# Reshaping a minibinder for a bacterial DUF3224 protein

The starting design was a 65-residue, three-helix minibinder that laid its second helix across the strands of its target, a bacterial DUF3224 domain-containing protein.

Target: MKATGTFELTAFDPTDLQPQPPIATALPVGVTLMTKEYAGEITGRSATLFTAAFDIAGGAGTYIAMESFEGALHGKAGAFNFVHSATTAGTDRTDEFFHIVPASGTADLAGITGTGALSVDATGTHHIWFEYELP

Starting binder: MKLREEQREILEFFYKIIEKRKNKPIDIDIAAYGIWFFYLEFKELGFEDEDIKELLKEFKKRVKI

A model of the two together, with the target as the first chain:
């Protein structure tokens, strides 16, 4: 089953979290909290732990995000976690992965597994999809 | 406002990043990291909490996703 939607970022807030013990590299590692609101075949919200290191001026870097989603896919209500990552040299996305965390599903989404992706289009709209299975 | 050299330098870099990114689609990932980076830099360089809040609010507005 494939659920498609859009999202808007409704918050992103810095934290004081960094790797411990401190290790100085060329790109410090940080953690930002995000929230998102979803529309389309995906409805609801998510909360994200966003971990990253980027060259802010050049735009190159890598992130990994763990998110908890609460809402509905095709009208099936519940919650689950999903994880995604990408690397960029400034204008691309490489080494991408995106998957639903097994065993994290609740309610009508209990037992959910699958993959997905996200993108931004030329108008700046954020798109997301889950390709998922239910028992 | 009287600013120390390093405070002026980080502000110049902050506004340079905003200018480079305005009127262009921005990757949400770079924006999220940028918020964290400048929060930490402003805090370590002794900016007041209220000034940090206003600077980050301007960043979010100018590089809107």
């Amino acid at each position: 089953m494939k659920a498609t939607g859009t999202f808007e970022l409704t918050a992103f807030d810095p934290t004081d979290l960094q790797p411990q013990p401190p290790i100085a590299t060329a790109l410090p590692v940080g953690v930002t909290l995000m929230t998102k609101e979803y529309a389309g075949e995906i409805t609801g919200r998510s909360a994200t732990l966003f971990t990253a290191a980027f060259d802010i001026a050049g735009g190159a870097g890598t992130y990994i995000a763990m998110e908890s989603f609460e809402g509905a896919l095709h009208g099936k209500a519940g919650a689950f976690n999903f994880v995604h990552s990408a690397t960029t040299a400034g204008t691309d996305r490489t080494d991408e992965f995106f998957h639903i965390v097994p065993a994290s599903g609740t309610a009508d989404l209990a037992g959910i597994t699958g993959t997905g992706a996200l993108s931004v289009d030329a108008t700046g709209t954020h798109h997301i999809w889950f390709e998922y299975e239910l028992p | 406002m009287k600013l120390r050299e390093e405070q002026r330098e980080i502000l110049e870099f902050f506004y340079k990043i905003i200018e480079k990114r305005k009127n262009k689609p921005i990757d949400i990932d770079i924006a999220a990291y940028g918020i964290w980076f400048f929060y930490l830099e402003f805090k370590e360089l002794g900016f007041e909490d209220e000034d940090i809040k206003e600077l980050l609010k301007e960043f979010k507005k100018r590089v809107k996703i």

Along helix 2, the binder's Y33 rested on target A52, A53, F54 and I56, while its W36 lay against target P14, Q18 and the stretch from P28 to G30. Salt bridges flanked them, joining binder D29 to target R93 and binder K43 to target D16. Helix 1 met the target loop carrying I56 and A57, and helix 3 reached target F12.

All structures here were modeled, so every binding outcome is a prediction rather than a measurement. A script made each candidate by mutating the current lead, the best design up to that point.

## Y33→R

This helix 2 mutation was predicted to be very harmful. The tyrosine had covered a largely nonpolar patch and hydrogen-bonded to the backbone of target P28. With arginine, no reliable binding pose emerged, perhaps because a flexible, charged chain was a poor substitute for the ring.

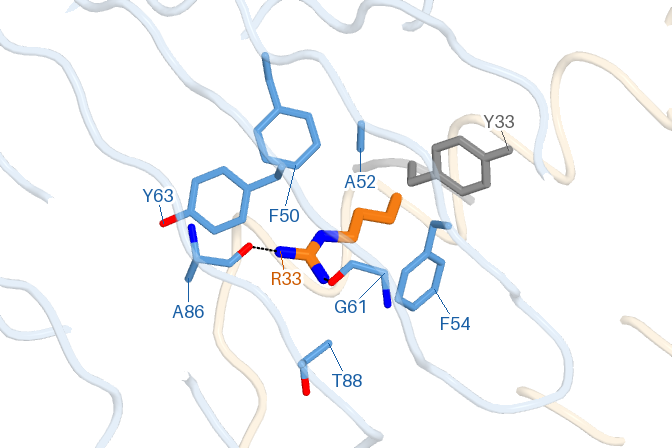
Y33→R near target F50, A52, F54 and Y63, with the old side chain gray, the new one orange and target residues blue. Here and below, any dashes link polar atoms that lie close in one sampled model; the description keeps to bonds found in a majority of the models.

## W36→Y

Shrinking the aromatic side chain one turn along was expected to hurt badly. Besides its broad packing, tryptophan had donated a hydrogen bond to the backbone of target T15. The candidate could not be placed with confidence, suggesting that tyrosine could not do both jobs.

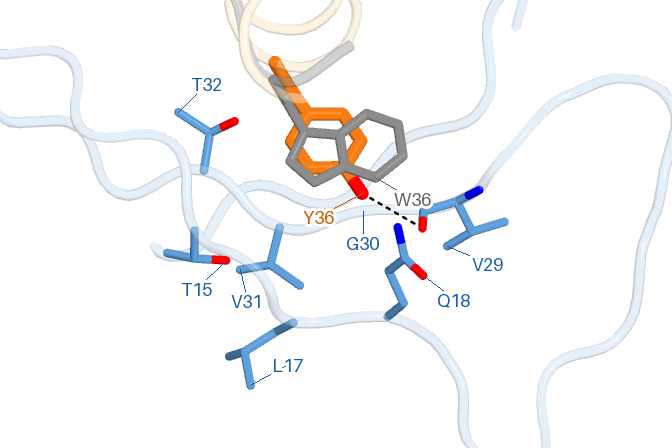
W36→Y beside target T15, Q18, V29 and G30.

## I35→R and F37→M

Together, these helix 2 mutations were predicted to be strongly harmful. Binder I35 had touched target F12 and P14, and binder F37 had leaned on target I56. Disturbing both nonpolar contacts may explain the uncertain pose, though neither mutation was tested alone.

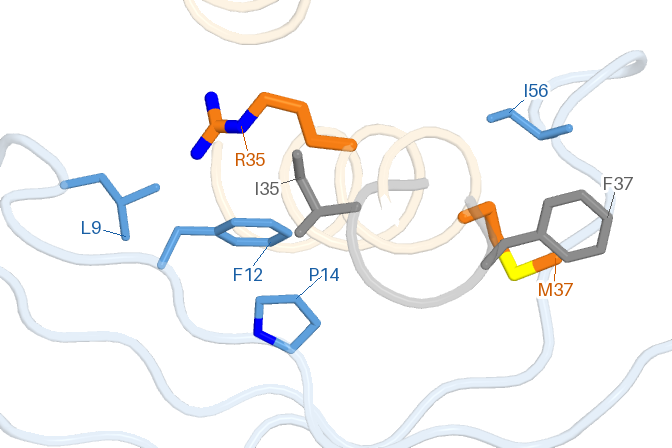
I35→R and F37→M with target L9, F12, P14 and I56.

## Y39→L

Leucine at this spot farther down helix 2 was expected to hurt severely. The tyrosine had lain against target P14 and hydrogen-bonded to target D16, and the candidate had no convincing pose. Aromatic rings pair well with proline, so the flat face may have been the important loss.

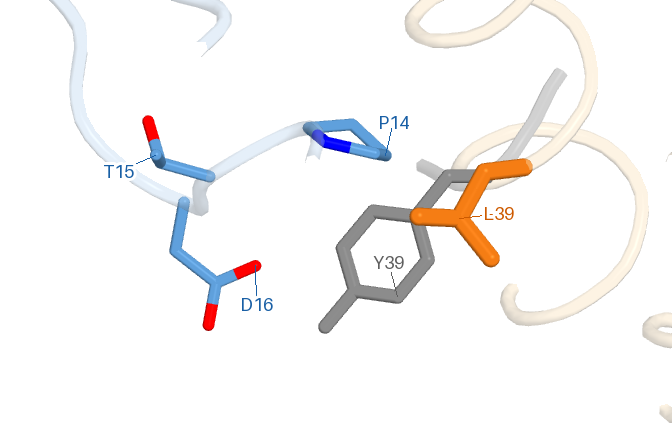
Y39→L next to target P14, T15 and D16.

## I28→F and A32→H

Enlarging two residues early in helix 2 was predicted to be highly harmful. Binder I28 had fitted against target L9 and H126, while binder A32 touched target F50 and made a backbone hydrogen bond to target T32. Either new ring might have crowded the sheet, but the pose was too uncertain to tell.

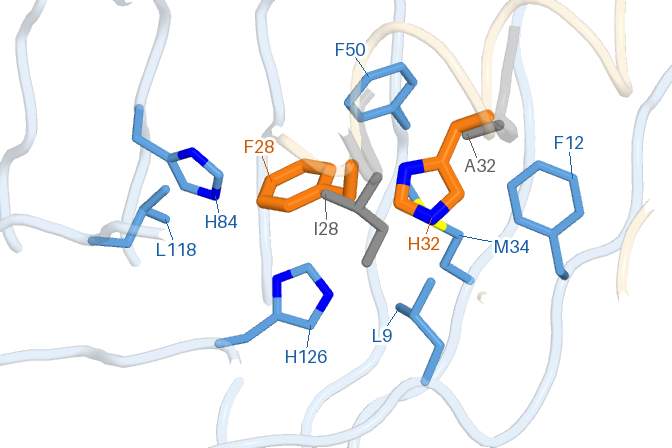
I28→F and A32→H among target L9, M34, F50 and H126.

## A32→S and Y33→W

This neighboring pair was expected to hurt greatly, and it yielded no dependable complex. Serine put a polar group where alanine had met target F50. Tryptophan added bulk and lacked the tyrosine hydroxyl for bonding to target P28. Either could have been responsible.

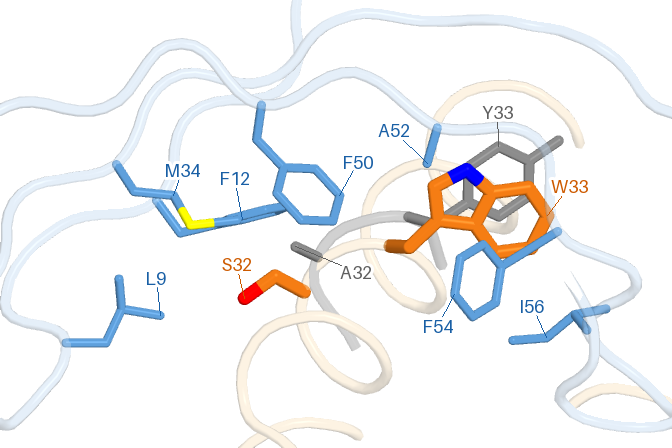
A32→S and Y33→W near target F50, A52, F54 and I56.

## D29→Y, Y39→W, L40→R and K43→R

These four helix 2 mutations were predicted to be helpful, and the candidate became the current lead. Binder position 29 gave up its salt bridge to target R93. As tyrosine it still touched target F50 and Y63, but also reached target M34, H84 and L118 and hydrogen-bonded to target K36.

The binder's W39 lay along target P14, T15 and D16 without the old hydrogen bond. Its R43 kept the salt bridge to target D16, and its R40, like the leucine before, only grazed the surface. Elsewhere, binder I26 gained a backbone hydrogen bond to target H126, while binder A32 lost its bond to target T32. Filling the pocket around Y29 was a plausible source of the gain, but the four mutations shared the credit.

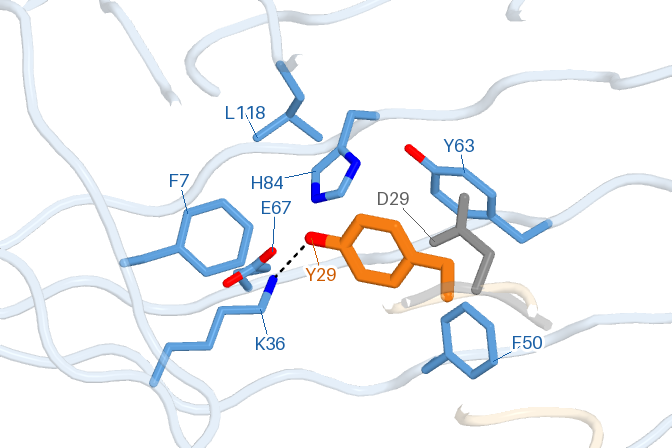
D29→Y among target K36, F50, Y63, H84 and L118.

## I26→T and Y33→E

Against the new lead, this pair was expected to hurt badly. Binder I26, in the loop before helix 2, had bonded to target H126 through its backbone, which threonine could also supply. No trustworthy pose remained, and the likelier cause was placing glutamate's charge on the nonpolar patch that Y33 had covered.

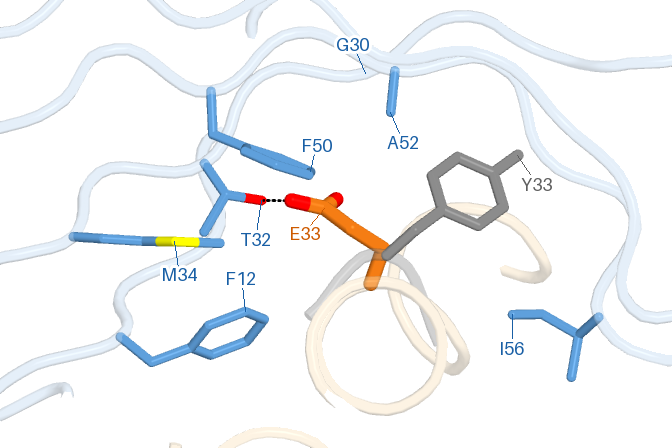
Y33→E with target M34, F50, A52 and I56.

## I26→T and I30→F

The same loop mutation, paired with phenylalanine in helix 2, was predicted to be harmless but no improvement, so neither was kept. Binder T26 lost the bond to target H126 and merely brushed it. Binder position 30 stayed on target F54, trading target T88 for I56 and G59. This tolerance of threonine pointed further toward glutamate as the previous candidate's problem.

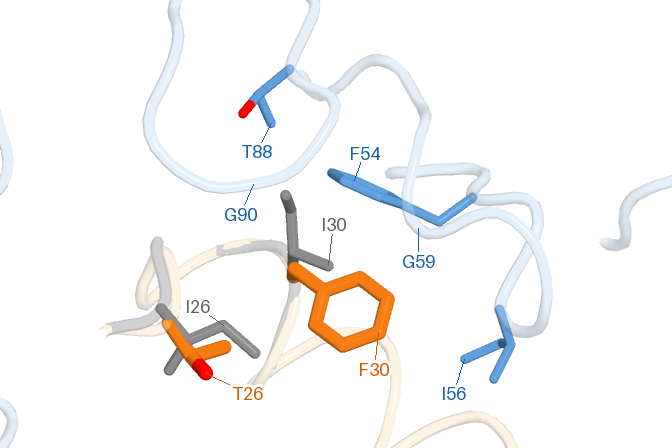
I26→T and I30→F near target F54, I56, G59 and T88.

## R21→W and I35→H

These mutations, in helices 1 and 2 respectively, were expected to help, and both entered the current lead. Binder R21 had hydrogen-bonded to the backbone of target I56, whereas tryptophan packed against that residue. Binder H35 touched both target F12 and P14, where isoleucine in the previous lead reached only F12. The added packing may have outweighed the lost hydrogen bonds, including binder I26's to target H126, although the two mutations' effects could not be separated.

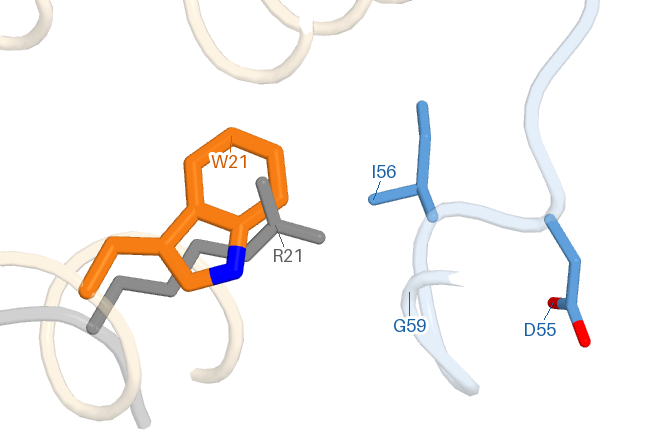
R21→W beside target D55, I56 and G59.

## K20→W, Y33→G, R43→Y and I65→F

This scattered set was predicted to be very harmful, leaving no credible pose. Glycine removed the binder's Y33 ring entirely. The other mutations replaced the lysine bonded to target A57's backbone, the arginine paired with target D16, and the terminal isoleucine on target F12. Losing Y33 fitted the earlier pattern, but any of them could have contributed.

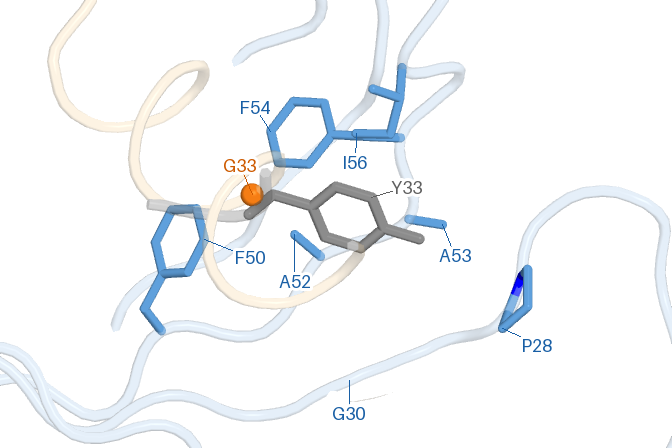
Y33→G with target P28, F50, A52, F54 and I56.

## A32→V

On its own, this small enlargement in helix 2 was predicted to be helpful, and it was carried forward. Alanine in the lead had touched only target F50, while valine also reached target T32 and M34. Its two extra methyl groups probably filled spare room above the sheet. The earlier histidine and serine were more polar, though both had come with a second mutation.

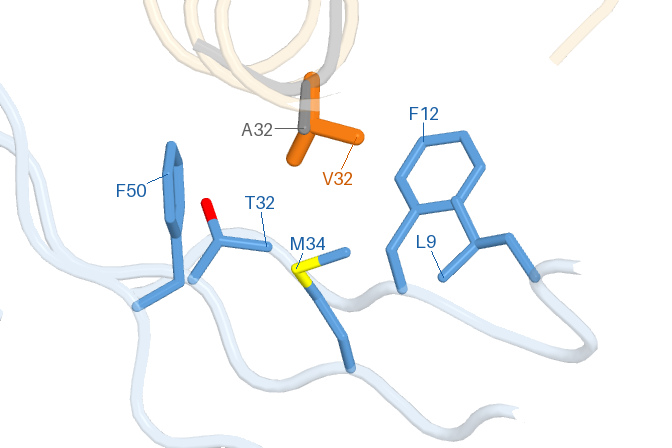
Binder A32→V facing target T32, M34 and F50.

## L11→A and F37→Y

This pair was expected neither to help nor to hurt, and the lead stood. Binder position 11, in helix 1, made no lasting target contact in either form. At binder position 37, tyrosine met target P28 and I56 just as phenylalanine had, so the hydroxyl apparently added little.

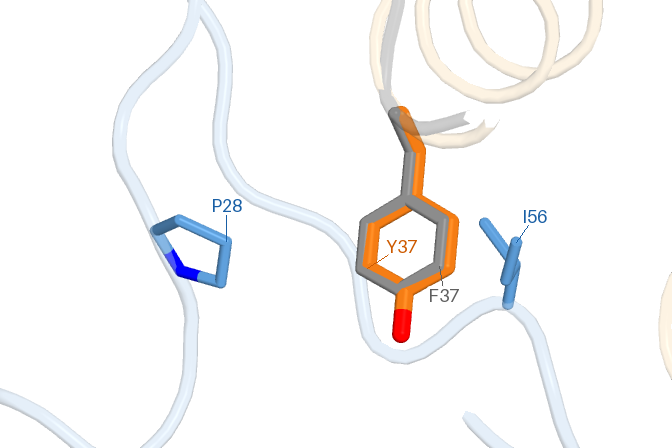
F37→Y beside target P28 and I56.

## W36→K

Lysine in the middle of helix 2 was predicted to be severely harmful. The tryptophan had spanned target P14, P28, V29 and G30 while bonding to target T15's backbone. As with tyrosine, the modeled binder found no clear seat, suggesting that this site depended on the broad indole ring.

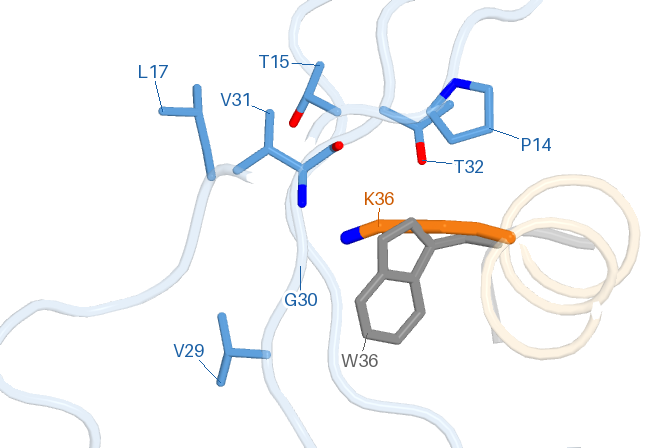
Binder W36→K near target P14, T15, V29 and G30.

## F14→I and I30→V

Trimming these residues in helices 1 and 2 was predicted to be harmless, with no gain to carry forward. Binder position 14 had no consistent target contact before or after. Binder V30 held on to target F54 but lost G90, and binder D27 slipped off target T88. Those contacts seemed dispensable.

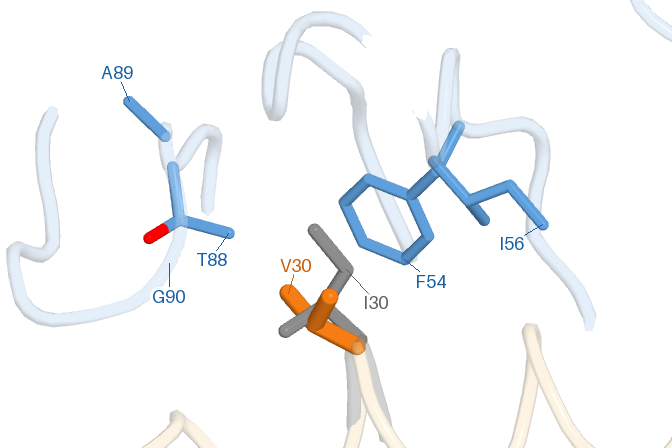
I30→V with target F54, T88 and G90.

## W21→T, D27→Y, Y29→A and F38→Y

The combination was expected to hurt a great deal, and its pose was unresolved. Alanine stripped away the ring that had filled the pocket by target Y63 and H84. In the binder's loop, replacing D27 removed the charge paired with target R93, while binder W21 and F38 had both touched target I56. No single loss could be blamed.

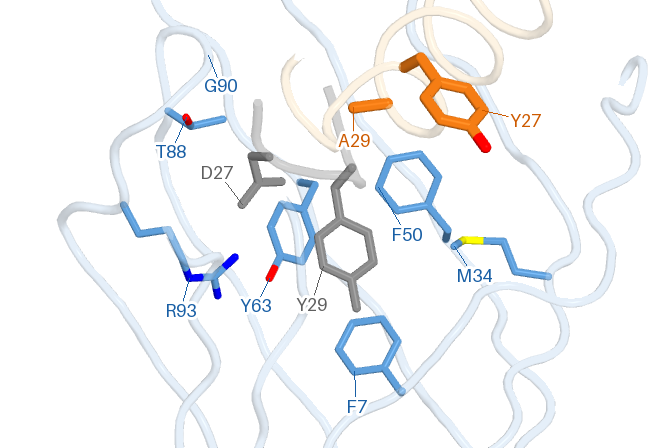
Y29→A and D27→Y laid onto the earlier design's pose, near target F50, Y63, G90 and R93.

## The final design

The best design was the lead produced by A32→V, which also carried R21→W, D29→Y, I35→H, Y39→W, L40→R and K43→R. Together these mutations were predicted to be very helpful relative to the start, and the interface was modeled with confidence.

Final binder: MKLREEQREILEFFYKIIEKWKNKPIDIYIAVYGHWFFWREFRELGFEDEDIKELLKEFKKRVKI

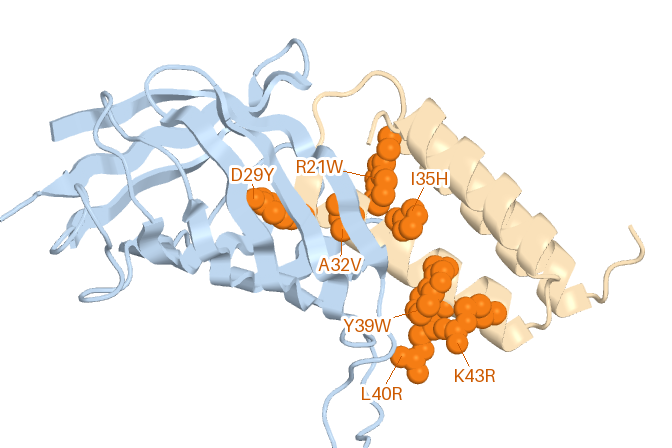
The whole final complex, with the target pale blue, the binder pale orange and side chains that differ from the start shown as orange spheres.

## What this target wants from a binder

The predictions favored a helix presenting aromatic side chains to the target's sheet. At its center were binder Y33, covering target A52 to F54, and binder W36, lying by target P14 and V29. Each combined broad packing with a hydrogen bond to the target's backbone. Beside them, a compact, nonpolar valine suited binder position 32, the only improvement traced to a single mutation.

As parts of groups, the predictions also favored binder Y29 in the pocket by target Y63 and H84, binder H35 and W39 against target P14, and binder W21 on target I56. Charge sat at the edges, with binder D27 facing target R93 and binder R43 facing target D16. Binder position 30 accepted larger or smaller nonpolar residues, and position 37 took either phenylalanine or tyrosine.

The predictions argued against replacing binder W36, even with tyrosine, against giving up the aromatic ring at position 39, and against putting charge at positions 33 or 36. Every candidate that changed binder Y33 was expected to bind far worse.